Q: An aspartate in an acidic loop of the target, a gammaproteobacterial TusA family sulfurtransferase, sits against this nanobody's CDR2. Here are both chains, numbered sequentially rather than by an antibody scheme.

Target: MTTPDGTPAAGIAPDFDRTLDVRAMNCPLPILRTKAEFARMQVGQVLKVVFQQAEYVRELEMFARQTGNRVVRNGPEDDHHAAWIQKA

Starting nanobody: QVQLVESGGGLVQPGGSLRLSCAASGFTLTSFNMYWVRQAPGKGPEWLSHMSISGKTIKYTDSVKGRFTISRDNAKNTLYLQMNSLKPDDTAVYYCVAEDISSTNGKYWGQGTQVTVSS

What surrounds that aspartate?

A: It is the target's Asp78, between Glu77 and Asp79. CDR3 lies along a nearby stretch of the target, from Phe16 to Thr19. All structures and outcomes here are computed predictions about the interface, not measurements. Mutations are always in the binder, and each design is compared with the reference, the best so far.

Q: Do Tyr35→Leu, Gly55→Ser, Ile101→Leu and Lys107→Phe together improve predicted binding?

A: No, it is far worse, with no reliable pose. In the reference, Tyr35 hydrogen-bonds to the target's Lys48, Ile101 packs against its Thr19 and Val50, and Lys107 bonds to its Phe16 backbone. Leucine and phenylalanine cannot make those side-chain bonds, but no single mutation can be blamed.

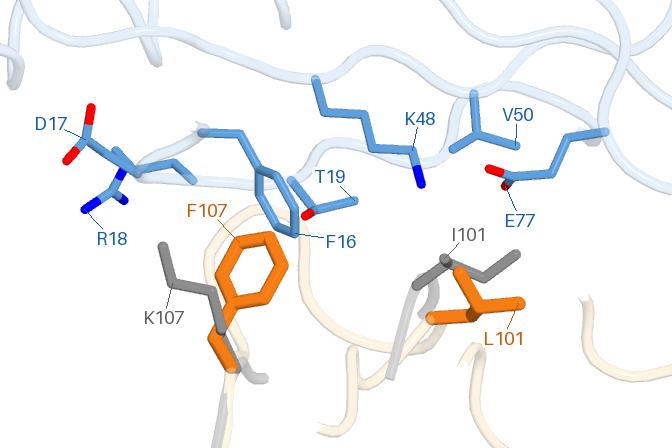
Ile101→Leu and Lys107→Phe overlaid on the earlier pose near Phe16 and Val50, with old side chains gray, new ones orange and target residues blue. In every panel, a dashed line is a polar contact in that particular model; the description keeps to bonds found in a majority of the models.

Q: Suppose Asn33→Tyr, Tyr35→Phe, Glu99→Asp and Asn105→Thr were present. Would the modelled binder be poorer?

A: Yes, much poorer, and its placement is uncertain. The original residues all make polar contacts with the target: Asn33 with Glu77, Tyr35 and Glu99 with Lys48, and Asn105 with Arg18. The shorter aspartate may struggle to keep Glu99's salt bridge.

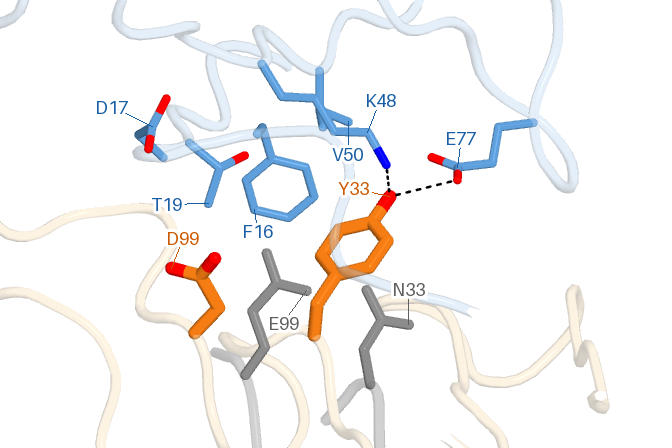
Asn33→Tyr and Glu99→Asp near the target's Lys48 and Glu77.

Q: Characterise the outcome of Asn105→Ser.

A: Improved predicted binding, so this becomes the reference. The CDR3 asparagine hydrogen-bonds to the target's Arg18, whereas serine makes no lasting contact. The contacts don't explain the gain.

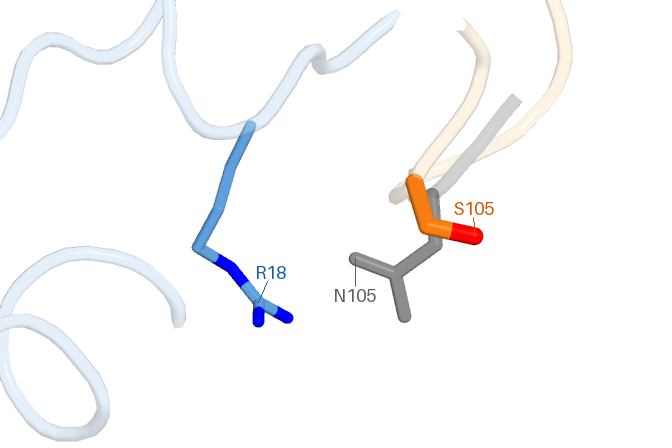
Asn105→Ser beside the target's Arg18.

Q: Can I order Lys59→Asp with Ser105→Phe without worrying about losing binding?

A: Going by the prediction, yes: binding should improve, and both carry forward. In CDR2, Lys59 only grazes the target, while Asp59 packs against its Ile12, as His50 now does too. Phe105 rests on the target's Arg18, and aromatic rings often pair well with arginine. Either mutation could account for the gain.

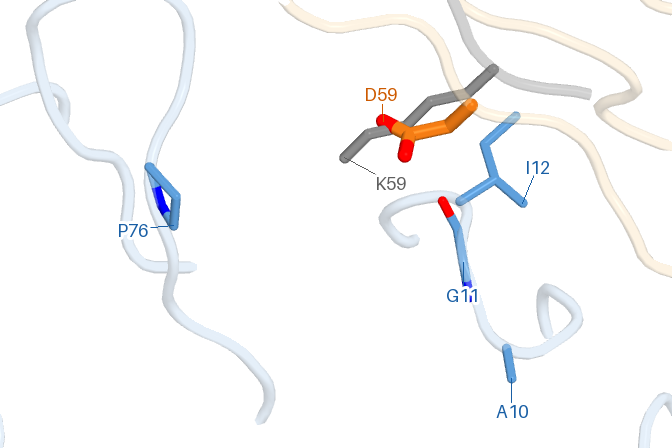
Lys59→Asp near the target's Gly11 and Ile12.

Q: Describe the change in predicted affinity from Ser54→Lys.

A: It rises, and the lysine stays. Position 54 loses its side-chain hydrogen bond to the target's Asp78, keeps the backbone one, and gains a salt bridge to Asp79. The binder's Lys56 also settles against both aspartates. Positive charge plausibly suits so acidic a loop.

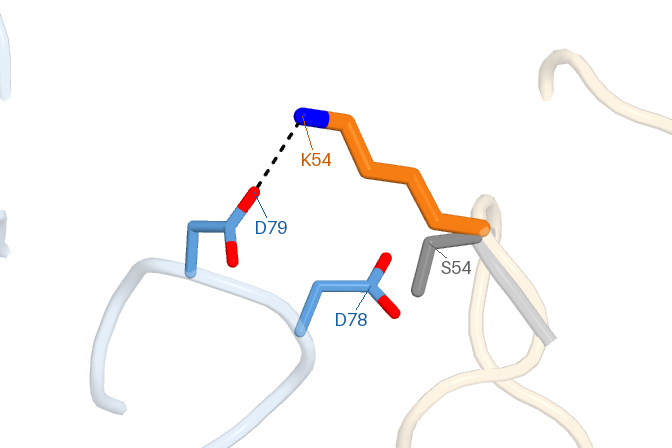
Ser54→Lys beside the target's Asp78 and Asp79.

Q: What is your verdict on Asn33→Asp, Tyr35→Ser, Ile101→Leu and Phe105→Ile: help, hindrance or neither?

A: A major predicted hindrance, leaving no dependable pose. Asp33 would put negative charge where asparagine bonds to the target's Glu77. The side chains resting on its Val50 and Arg18 also change shape, so the cause is unresolved.

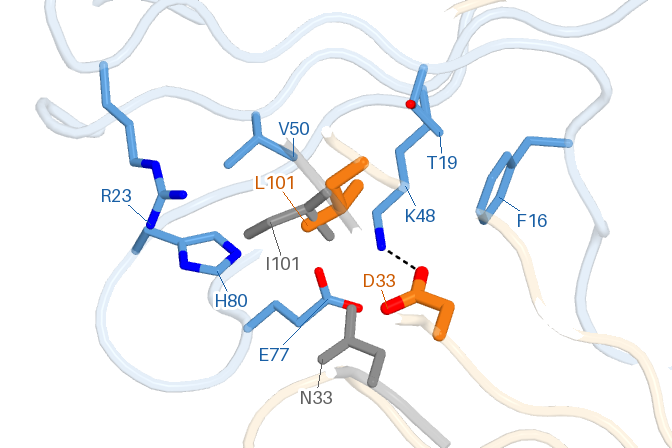
Ile101→Leu and Asn33→Asp near the target's Val50 and Glu77.

Q: Does Asn33→Ser make the modelled binding better?

A: No, it stays about the same, and Asn33 remains. Serine keeps the hydrogen bond from CDR1 to the target's Glu77, suggesting that either small, neutral donor serves.

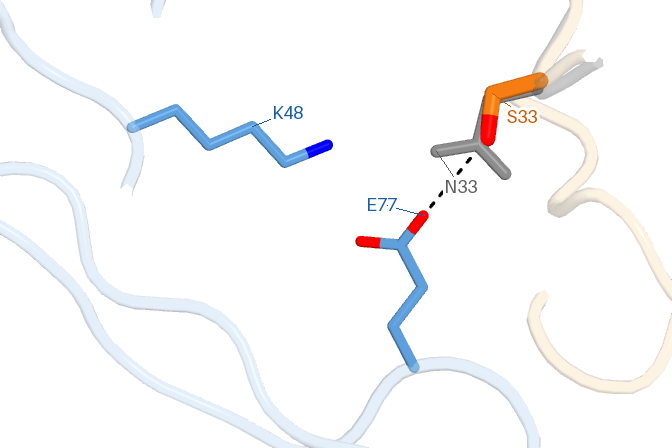
Asn33→Ser near the target's Glu77 and Lys48.

Q: With Phe105→Gly, would this be a poorer binder?

A: Yes, far poorer in the prediction. The ring's contact with the target's Arg18 goes, and the binder's Thr104 loses both its packing on Arg18 and its backbone bond to Thr19. Since serine works at 105 without steady contact, glycine may additionally make CDR3 too flexible.

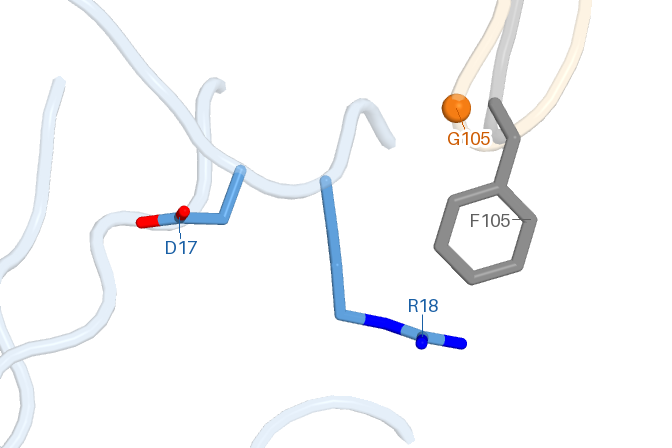
Phe105→Gly near the target's Asp17 and Arg18.

Q: How would you characterise Gly55→Ser?

A: Essentially unchanged predicted binding, so the reference stands. Both residues merely brush the target's Asp78 from CDR2, and the added hydroxyl finds no partner there.

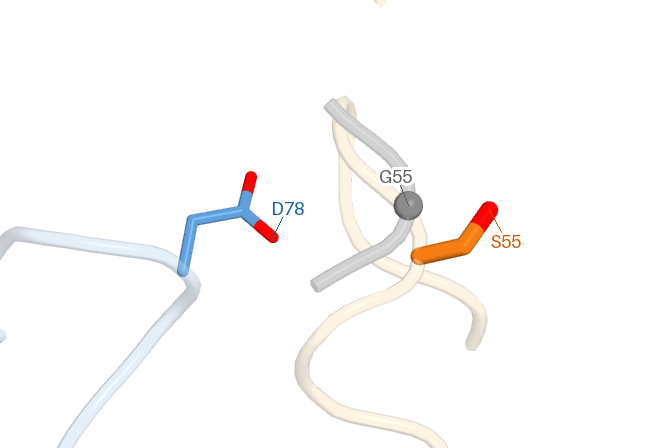
Gly55→Ser beside the target's Asp78.

Q: Is Ile101→Ser with Phe105→Tyr safe to order?

A: No, binding is expected to drop sharply. Tyr105 keeps the packing on the target's Arg18 and adds a hydrogen bond, and other binder residues gain contacts with its Phe16 and Thr19. But Ser101 hardly reaches Val50, where isoleucine packs. That lost hydrophobic contact is the likelier cause, though it isn't isolated.

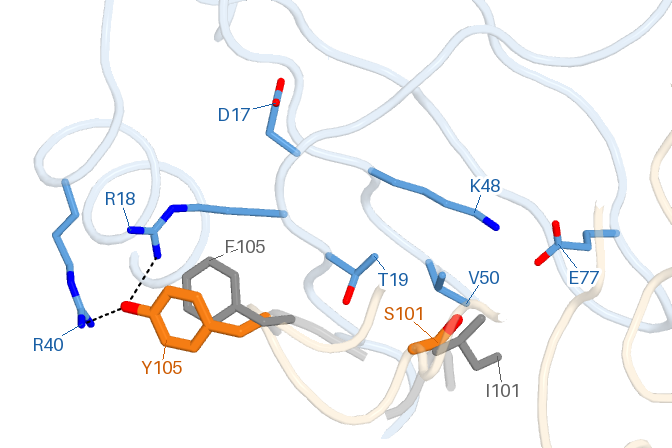
Ile101→Ser and Phe105→Tyr near the target's Val50 and Arg18.

Q: What happens to predicted affinity with Ser102→Lys?

A: It rises, giving a new reference. The CDR3 serine only skims the target's Asp21, while lysine forms a salt bridge with it. That attraction apparently outweighs the like charge of the target's nearby Arg23.

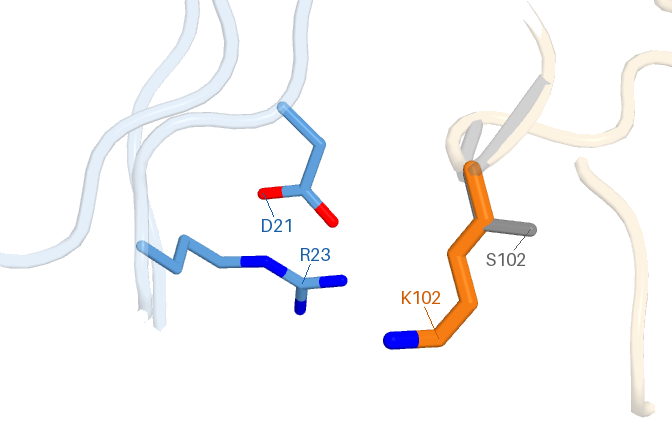
Ser102→Lys near the target's Asp21 and Arg23.

Q: Are His50→Trp, Ile53→Ala, Gly55→Lys and Thr57→Asn a help, a hindrance or neither?

A: A predicted help, and all these CDR2 mutations are kept. Thr57 bonds to the target's Asp78 backbone; Asn57 also bonds to the Pro76 backbone and packs against Glu77. Trp50 retains histidine's contacts, Ala53 keeps the backbone bond to Asp78, and Lys55 remains peripheral. Elsewhere, Ile101 gains the target's His80, while Asp59 leaves Ile12. Asn57 is a plausible contributor, but the credit belongs to the set.

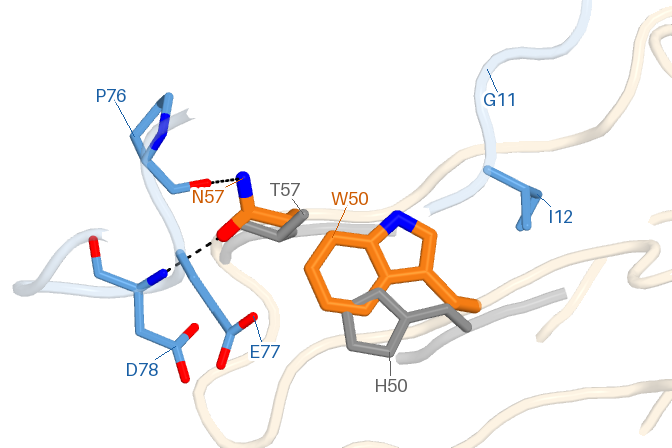
Thr57→Asn and His50→Trp near the target's Ile12, Pro76, Glu77 and Asp78.

Q: Does Tyr35→Phe raise predicted binding?

A: No, it is about level, so Tyr35 stays. By now this CDR1 tyrosine scarcely meets the target's Lys48, so its hydroxyl seems dispensable. Phenylalanine packs against the target's Ile12 and Ala13 without clear benefit.

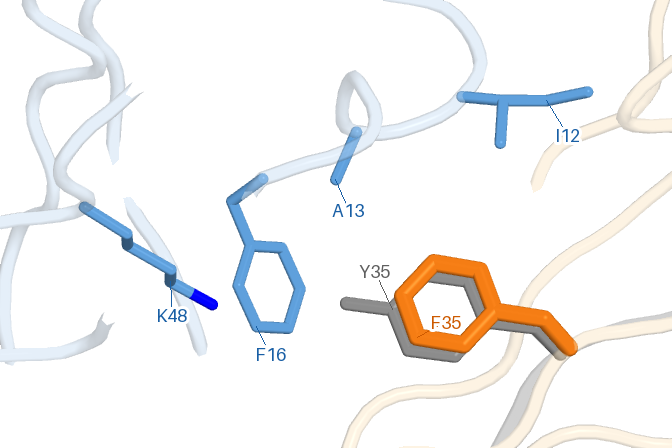
Tyr35→Phe among the target's Ile12, Ala13, Phe16 and Lys48.

Q: Suppose Ser52→Asn, Ala53→Ile, Ile101→Leu and Ser103→Tyr were present. Would binding suffer?

A: Yes, severely in the prediction, which finds no convincing pose. Ser52 and Ala53 bond to the target's Asp78, and Ile101 packs against its Val50 and His80, so both CDR2 and CDR3 may be disturbed. Leu101 appears in several much poorer designs, but never alone.

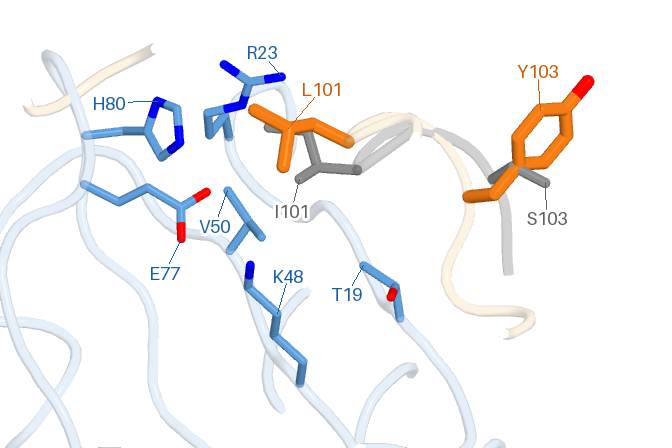
Ile101→Leu and Ser103→Tyr overlaid on the earlier pose near the target's Thr19, Val50 and His80.

Q: Characterise the outcome of Ser52→Leu.

A: Greatly impaired predicted binding, with no settled pose. Serine's hydroxyl bonds to the target's Asp78. Leucine cannot, and probably crowds the carboxylate with hydrophobic bulk.

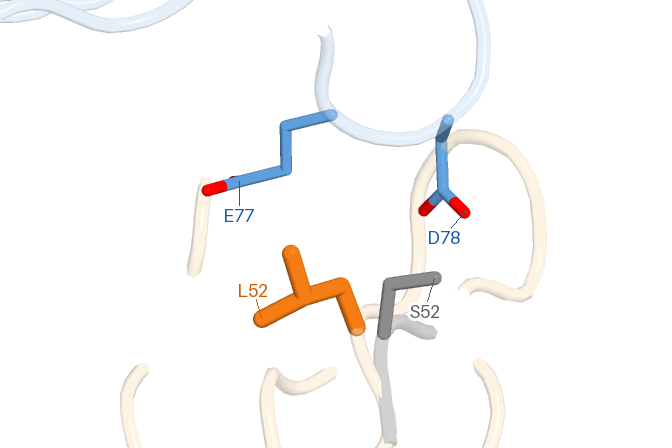
Ser52→Leu overlaid on the earlier pose beside the target's Glu77 and Asp78.

Q: Can I order Trp50→His without losing binding?

A: Yes, it is expected to hold steady, though Trp50 stays in the reference. Histidine still packs against the target's Ile12 but gives up Glu77. This suggests tryptophan is not the main source of the earlier CDR2 gain.

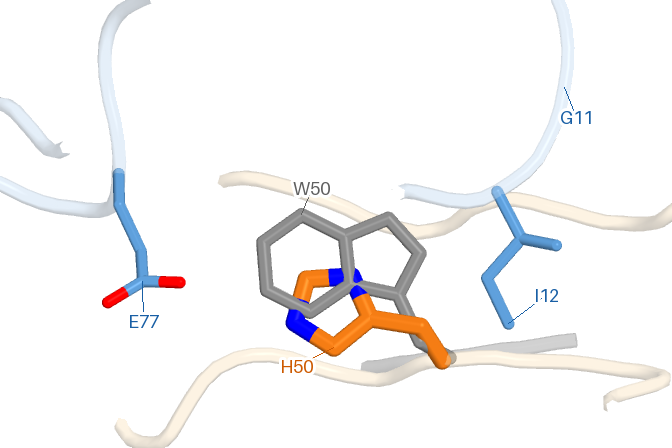
Trp50→His near the target's Ile12 and Glu77.

Q: How does predicted affinity change with Asn33→Leu and Trp50→Leu?

A: It falls steeply, and the pose becomes unreliable. Leu33 cannot replace asparagine's hydrogen bond to the target's Glu77, and Leu50 removes the ring lying against Ile12 and Glu77. Either or both may matter.

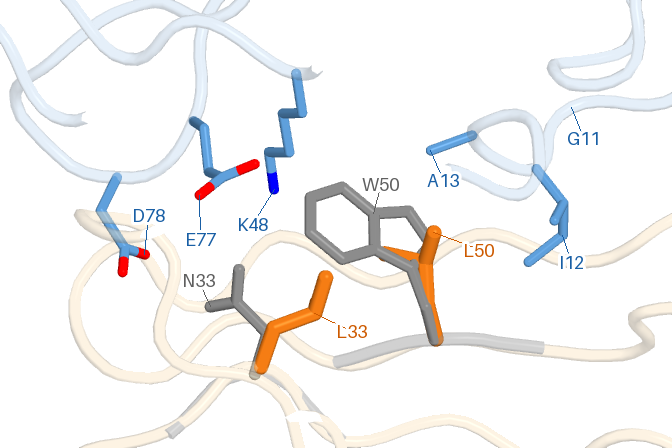
Trp50→Leu and Asn33→Leu overlaid on the earlier pose near the target's Ile12 and Glu77.

Q: And your verdict on Asn33→Met?

A: A large predicted hindrance. Methionine packs against the target's Glu77 instead of hydrogen-bonding to it, and the binder's Lys56 loses its packing on Asp79. Given that serine is tolerated, this carboxylate seems to need a small polar partner.

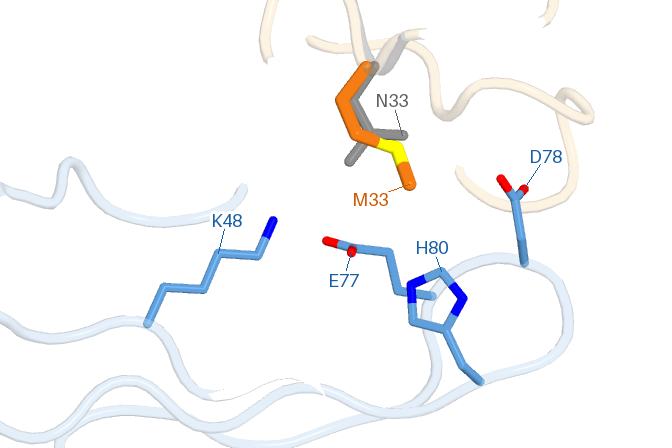
Asn33→Met near the target's Glu77 and Asp78.

Q: Does Ser52→Asp make the binder bind better?

A: No, predicted binding is far worse, with no trustworthy pose. Like leucine, aspartate removes the hydroxyl that bonds to the target's Asp78, and it would also set one negative charge against another.

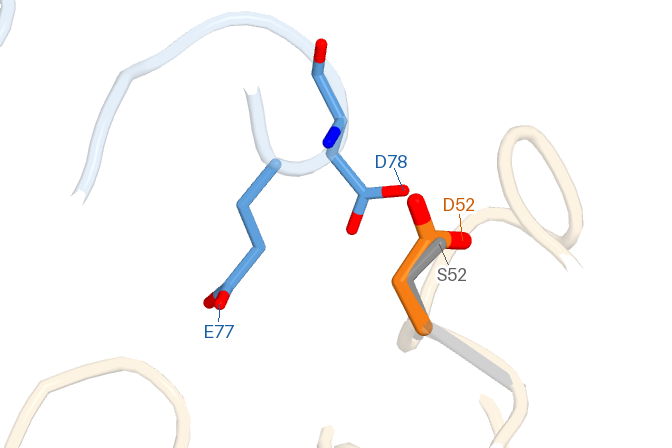
Ser52→Asp overlaid on the earlier pose beside the target's Glu77 and Asp78.

Q: Which design comes out best overall?

A: The one carrying Trp50, Ala53, Lys54, Lys55, Asn57, Asp59, Lys102 and Phe105. It is predicted to bind far better than the start, with a confidently modelled interface.

Final nanobody: QVQLVESGGGLVQPGGSLRLSCAASGFTLTSFNMYWVRQAPGKGPEWLSWMSAKKKNIDYTDSVKGRFTISRDNAKNTLYLQMNSLKPDDTAVYYCVAEDIKSTFGKYWGQGTQVTVSS

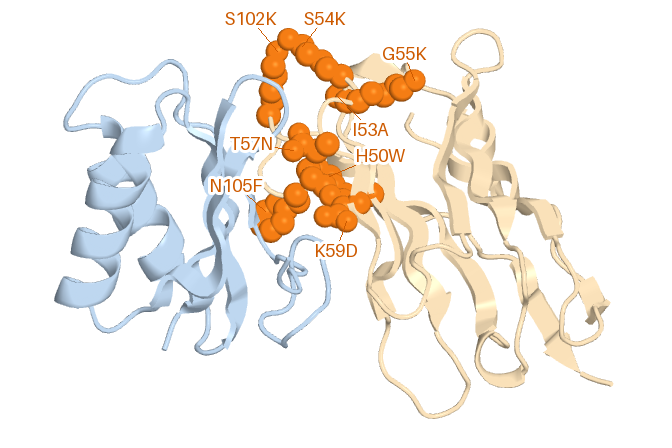
The final complex, with the target pale blue, the binder pale orange and side chains that differ from the start as orange spheres.

Q: What does this target want from a binder?

A: At its acidic loop, the predictions favor small, neutral hydrogen-bond donors: Ser52 for the target's Asp78, and asparagine or serine at 33 for Glu77. Around these, CDR2 backbone groups hold Asp78, Lys54 and Lys56 pair with Asp79, and Asn57 bonds to the loop's backbone. Either tryptophan or histidine serves at 50, against the target's Ile12.

In CDR3, the favored design has Ile101 on the target's Val50 and His80, Phe105 on Arg18, and Thr104 paired with the Thr19 backbone. Glu99 and Lys107 complement the target's Lys48 and Asp15. Lys102 is also favored, though its bridge to Asp21 is not a steady feature of the final model.

The predictions argue against methionine at 33, leucine or aspartate at 52, and glycine at 105. Replacing Ile101 also looks risky, although that evidence comes only from combined mutations.